Client: The target is a DUF4214 domain-containing protein from Paenibacillus.

Target sequence: MNIAAKLHKIVLLEDREFISELYRSILDREVDEEGMKHHLRELGKGTPKHGIVIATLQADEALRLYAHSSLSGKAENGGSKVSGALRRIFDMKHEPFVHSLYRDLLCREPDQPAYAGYVDSLNRGKSKFSVFARFVSSSEFESLLALDKYAFARRALDQLILSFYK

Starting minibinder: MSKRKKRIKKKIKKFLNFLEELEKRPGFDPEDYAMTEEEFQLLKEKTAEVIETNKNLEEVLENILNFLMAFGIDDVDDAEDYLKQ

Predicted starting complex, target first:
């Protein structure tokens, strides 16, 4: 599941549609009028859309949705929603969990030393949400979401070309 | 070959067909898809090679879907609708 690609598509939307899709895709709900006004004000002050995405992924509501979900599996059938993909990732064992963070958020295979470090930290009791927060707050993830449409397509092409030679 | 690998291979074949049909369109320009003419031809050749060898099918399909998403195509199965525009 290409979470980064779905989020990048959302970042390219016009302001009100961006905020609406942000809530639907990440939080599984409609934005209320107060939330809409709040985020429109943030955009008006110059906060970049990718910054709002990153903050929303780390919000307490996101934590409750992904790490401590009480929802039935039937509620997860939202199709291509980011929240559904994240719930599936959070249900994984430690190794596939970390691997999925690299693939779905950073659009690449993990480097072995960093991968082993994250798996070891989880095995010692670090929370999955804490590791997830590290990925979504990384400069690599922020830079990926900040790419314009052409640059994002170019990066996706480069990864596809590389995968032919593995 | 497993049922999963067969389904993945079918999607990769659809991507190859999409590239071949895209090339036939009047006014086709690889730069509109963030690539050079040489890269477009390489993409076709390597996609066909992966179909023949079954090498790395899952990662290749994942990267195909990421690439298509950059152009608003959510799944390779939706690529035919894109071509009709």

Consultant: All structures and effects on binding here are computed predictions, not measurements.

Client: Suppose the binder takes Leu65Phe and Ala70Lys. Is that an upgrade?

Consultant: No, a large predicted downgrade. Position 65 makes no steady contact either way. Lys70 still meets target Ala153, but binder Phe71 loses that residue, and binder Asp74 loses its salt bridge to target Lys9. Crowding by lysine is plausible, though the changes aren't separated.

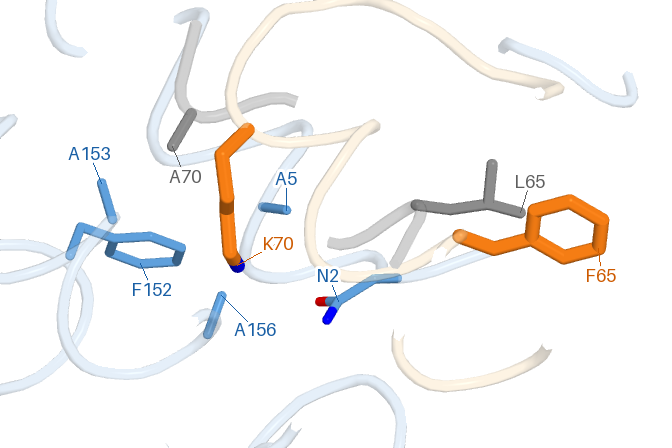
Ala70Lys and Leu65Phe near target Ala5 and Ala153, with old side chains gray, new ones orange and target residues blue. Dashes in these pictures mark polar contacts in a single prediction; the discussion ignores those that don't recur across predictions.

Client: Do Lys46Tyr, Phe67Tyr and Met69Glu improve complementarity?

Consultant: No, predicted binding worsens sharply. In the parent sequence, these positions touch target Phe164 and Tyr165, Leu157, and Ala5 and Lys6, respectively. The mutant can't be placed reliably, so contacts can't assign blame.

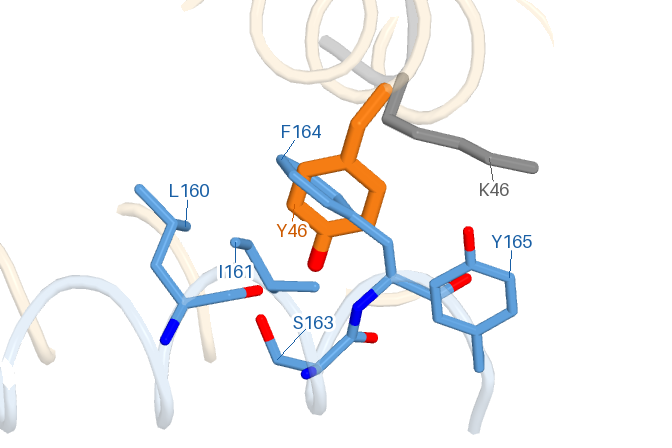
Lys46Tyr laid onto the parent's pose, near target Phe164 and Tyr165.

Client: Does the Leu42Val, Lys46Val, Ala70Trp mutant hold on more tightly?

Consultant: Seemingly not; its modelled grip loosens greatly. Val42 only grazes target Tyr165, and Val46 loses it. Trp70 spreads beyond target Ala153 to His8, Leu12, Lys149 and Phe152, while binder Phe71 again loses Ala153. More contact needn't mean a better fit.

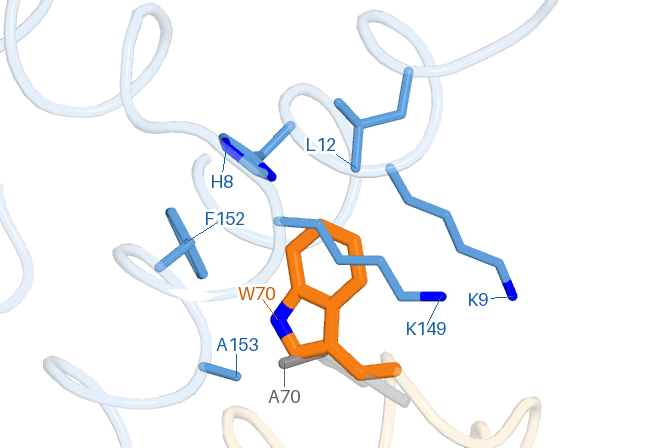
Ala70Trp among target His8, Leu12, Phe152 and Ala153.

Client: Would Ile64Val be an upgrade?

Consultant: No, more of a wash in the prediction. Both side chains rest against target Leu160, so isoleucine's extra carbon seems dispensable. The starting design remains the parent sequence.

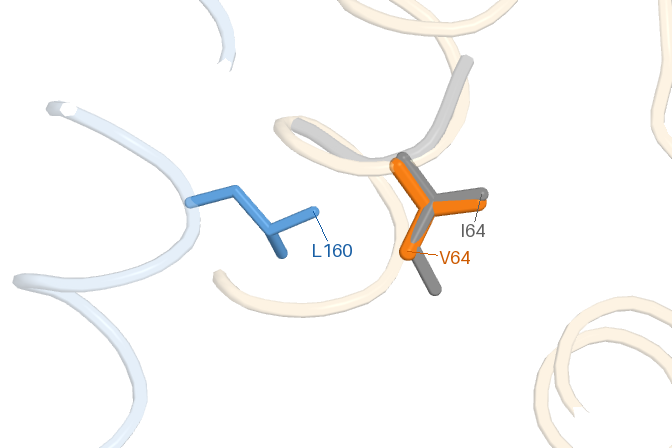
Ile64Val beside target Leu160.

Client: Do Glu59Tyr and Asp74Thr improve the fit?

Consultant: No, predicted binding is about unchanged. Salt bridges to target Lys166 and Lys9 disappear, as do hydrogen bonds from binder Asn56 and Asn63. Tyr59 replaces a like-charge approach to target Glu109 with a hydrogen bond, which may compensate.

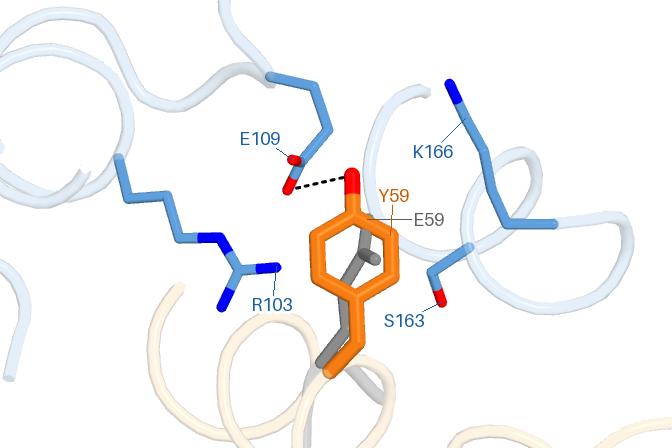
Glu59Tyr near target Arg103, Glu109 and Lys166.

Client: Does the Phe67Tyr, Gly72Gln mutant grip more tightly?

Consultant: Yes, as modelled, and it becomes the parent sequence. Tyr67 keeps the contact with target Leu157, while Gln72 lies against target Lys9, which glycine hardly reaches. Binder Phe71 gains target Lys149, though binder Met35 loses its packing with Leu157. Either change could be responsible.

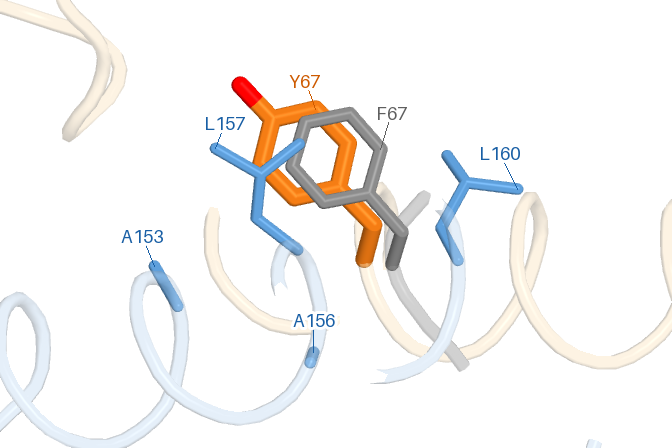
Phe67Tyr near target Ala153, Leu157 and Leu160.

Client: Suppose Arg25Gln, Ile51Val and Asn54Gly go in. An upgrade?

Consultant: Yes, a predicted upgrade, and all three carry forward. None of these positions steadily touches the target, before or after. Binder Tyr67 gains target Ala153 and binder Gln72 hydrogen-bonds to target Lys9, suggesting an indirect effect that the contacts don't explain.

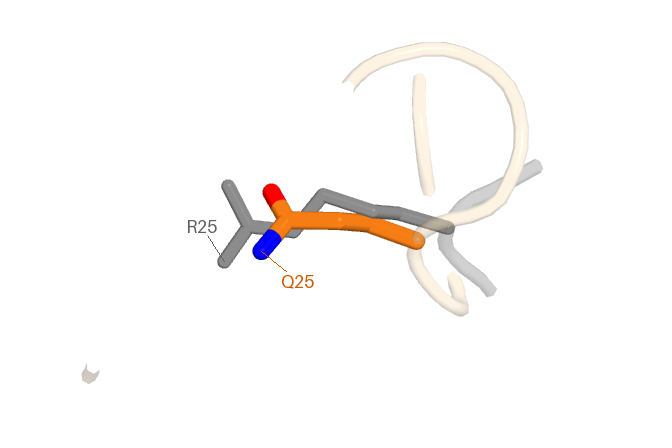
Arg25Gln, with no target residue close enough to draw.

Client: Does Met69Ala improve complementarity?

Consultant: Yes, predicted binding improves, giving a new parent sequence. Methionine, in the binder's third helix, lies against target Ala5, Lys6 and Lys9; alanine meets Met1 and Ala5. A small side chain probably lets this helix settle against the target's N-terminal end.

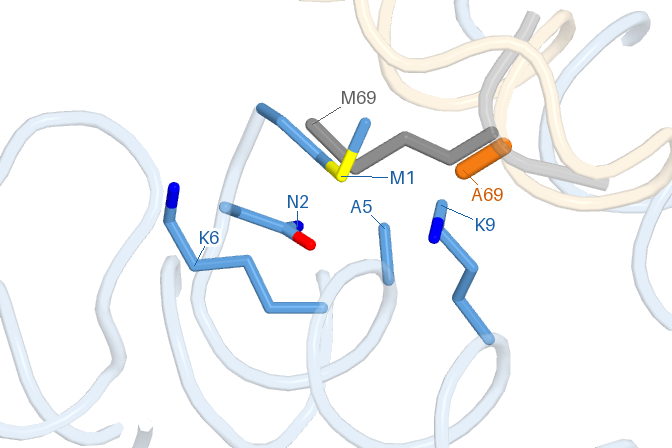
Met69Ala near target Met1, Ala5, Lys6 and Lys9.

Client: Does the Lys55Asn, Glu59Asp, Phe71Leu mutant hold tighter?

Consultant: Seemingly not; its computed grip loosens. Position 55 has no steady contact. Asp59 keeps the salt bridge to target Lys166 but loses packing, Leu71 only brushes target Lys149 and Ala153, and binder Asn63 loses its hydrogen bonds. The shorter side chains may lack reach.

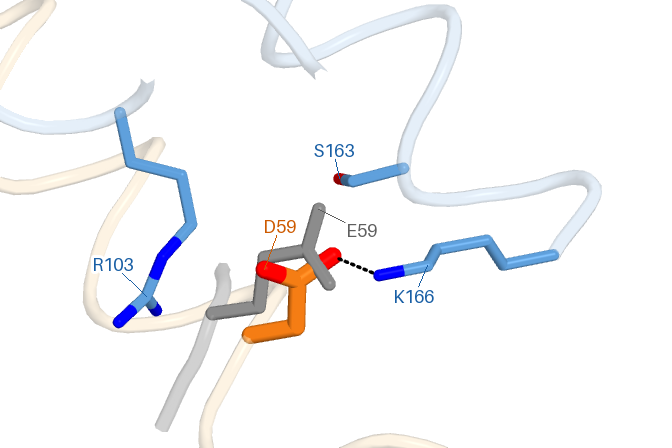
Glu59Asp near target Ser163 and Lys166.

Client: Would swapping in Ala69Phe be an upgrade?

Consultant: No, a large predicted downgrade. The ring keeps target Ala5 but trades Met1 for Lys6. This lone change supports the idea that there is little room here.

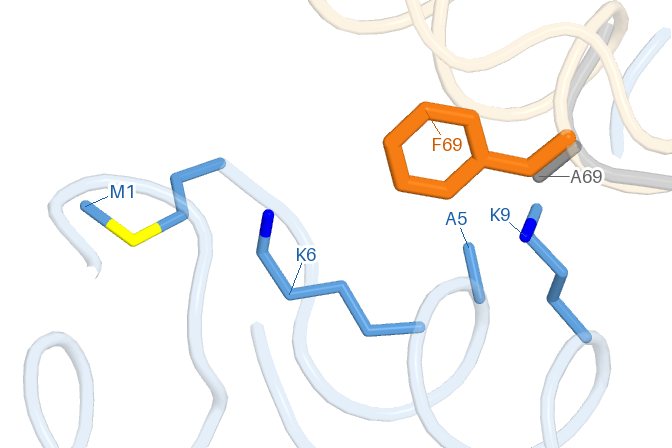
Ala69Phe near target Met1, Ala5 and Lys6.

Client: Does Met35Val improve the fit?

Consultant: No, expected binding stays about level. Valine, in a binder loop, nestles against target Leu157, which methionine only skims, but brings no evident benefit.

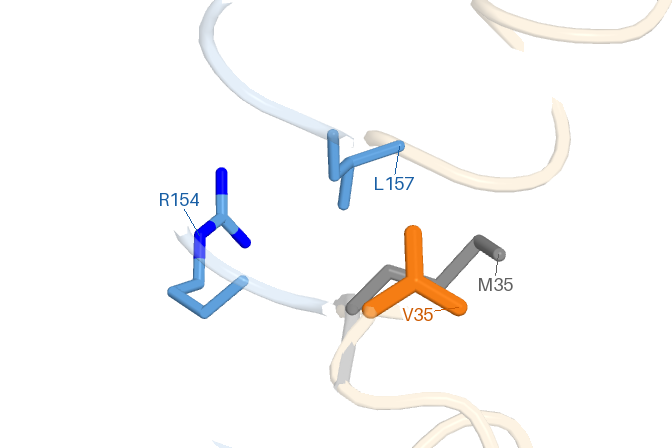
Met35Val beside target Arg154 and Leu157.

Client: Do Leu43Glu and Phe71Ile tighten the hold?

Consultant: No, the predicted hold is far weaker. Glu43, in the second helix, keeps leucine's target neighbours Leu157, Leu160 and Phe164, probably burying a charge in an oily patch. Ile71 also loses target Lys149 and scarcely reaches Ala153, so both changes may hurt.

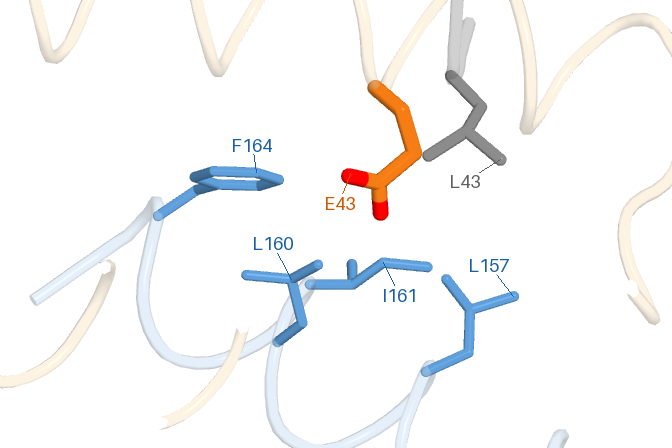
Leu43Glu among target Leu157, Leu160 and Phe164.

Client: Is Glu62Tyr an upgrade?

Consultant: No, a predicted downgrade. Tyrosine replaces a like-charge approach to target Asp104 with a hydrogen bond and shifts from target Met1 to Asn2. However, binder Glu59 loses packing and binder Asn63 loses its bond to target Gln159's backbone, perhaps outweighing that gain.

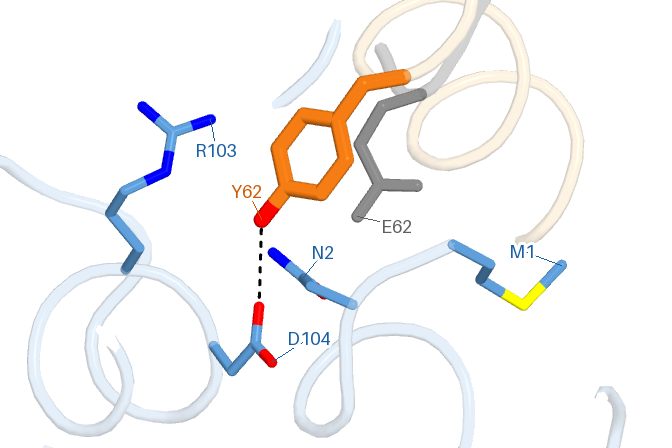
Glu62Tyr near target Met1, Asn2 and Asp104.

Client: Do the reversions Ala69Met and Gln72Gly improve complementarity?

Consultant: No, computed binding worsens greatly. Met69 trades target Met1 for Lys6, and Gly72 gives up hydrogen bonds to target Lys9's backbone and side chain. Binder Leu65 also loses Met1, consistent with bulk unseating the helix.

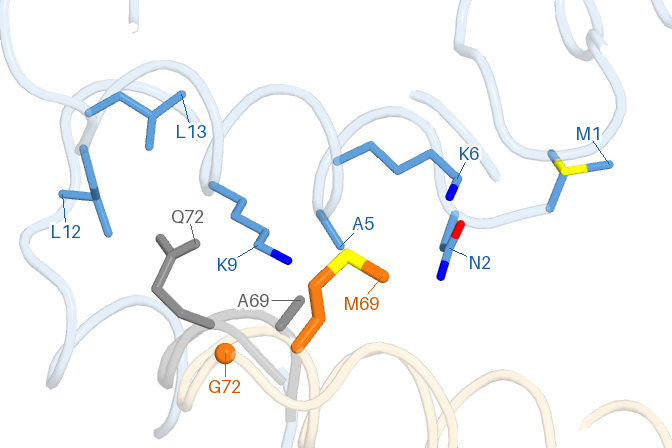
Ala69Met and Gln72Gly near target Met1, Ala5 and Lys9.

Client: Does the Ala70Ile, Asp74Gln mutant hold on better?

Consultant: Seemingly not; its modelled grip is much looser. Ile70 reaches past target Ala153 to Lys149 and Phe152, while binder Tyr67 loses Ala153. Gln74 forfeits the salt bridge to target Lys9. The Asp74Thr mutant tolerates that loss, so crowding at 70 is the likelier cause.

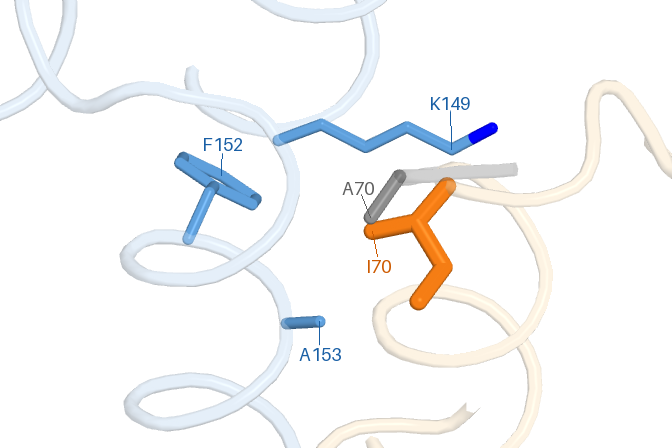
Ala70Ile near target Lys149, Phe152 and Ala153.

Client: Suppose Leu42Tyr and Lys46Phe go in. Is that an upgrade?

Consultant: No, a predicted wash. Tyr42 turns a glancing contact with target Tyr165 into a hydrogen bond. Phe46 lies against target Phe164 and Tyr165 as lysine does, so lysine's carbon chain may already suffice.

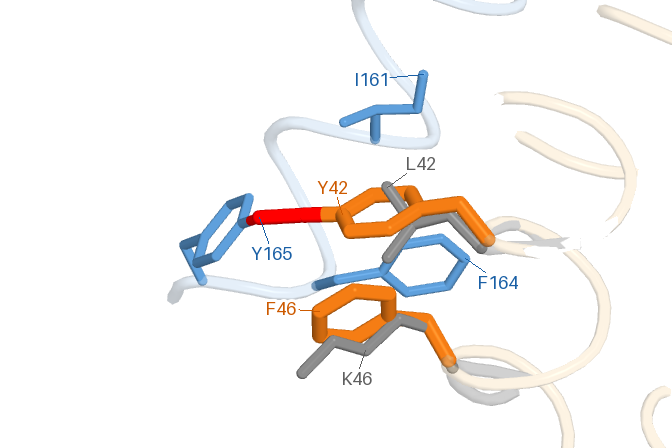
Lys46Phe and Leu42Tyr near target Phe164 and Tyr165.

Client: Do Asn66Ser and Gln72Arg improve the fit?

Consultant: No, predicted binding worsens. Ser66 keeps the bond to target Asn2's backbone but loses target Ala5. Arg72 leaves target Lys9, possibly through charge repulsion, and merely brushes target Leu12.

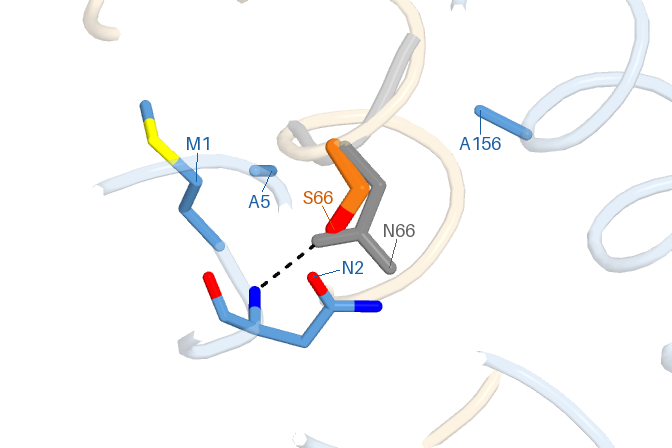
Asn66Ser near target Asn2 and Ala5.

Client: Does the Glu39Tyr, Ala69Met mutant grip more tightly?

Consultant: Seemingly not; its expected grip loosens. Tyr39 gains target Leu157, Ile161 and a hydrogen bond to Asp158, but sacrifices the salt bridge to target Arg154, which also loses its bond to binder Ala34's backbone. Met69 adds target Lys6 and Lys9, yet fares worse than alanine on its own, so tyrosine's share is unclear.

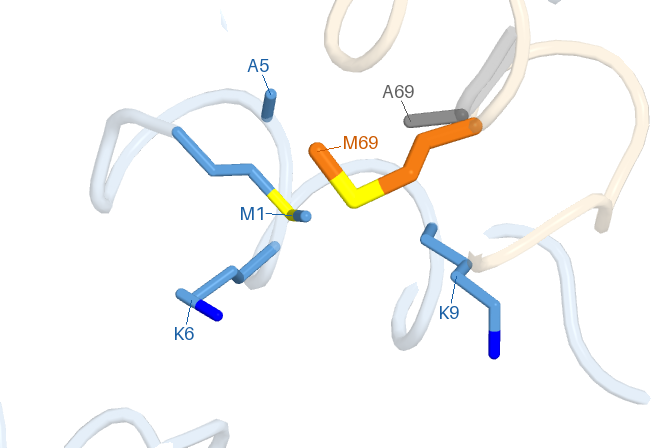
Ala69Met near target Met1, Ala5, Lys6 and Lys9.

Client: Which design comes out best?

Consultant: The one carrying Arg25Gln, Ile51Val, Asn54Gly, Phe67Tyr, Met69Ala and Gly72Gln. It is predicted to bind far better than the start, with a confidently modelled interface.

Final sequence: MSKRKKRIKKKIKKFLNFLEELEKQPGFDPEDYAMTEEEFQLLKEKTAEVVETGKNLEEVLENILNYLAAFQIDDVDDAEDYLKQ

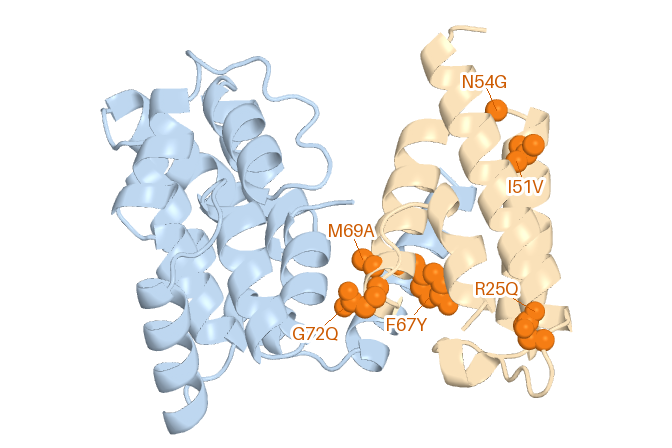
The final complex, with the target pale blue, the binder pale orange and side chains that differ from the start as orange spheres.

Client: What does this target want from a binder?

Consultant: The predictions favor a hydrophobic centre, with binder Leu43, Val50, Val60 and Ile64 covering target Leu157, Leu160 and Phe164, and aromatic rings at 67 and 71 near target Ala153. They favor alanine at 69 and probably at 70, though 70 never changes alone.

Around that centre they favor polar partners: binder Gln72 with target Lys9, binder Glu39 with target Arg154, and binder Asn63 with target Gln159 and Ser163. They argue against bulk at 69 or 70 and tyrosine at 62, and, from combined changes only, against charge at 43, smaller aliphatic residues at 71, and glycine or arginine at 72.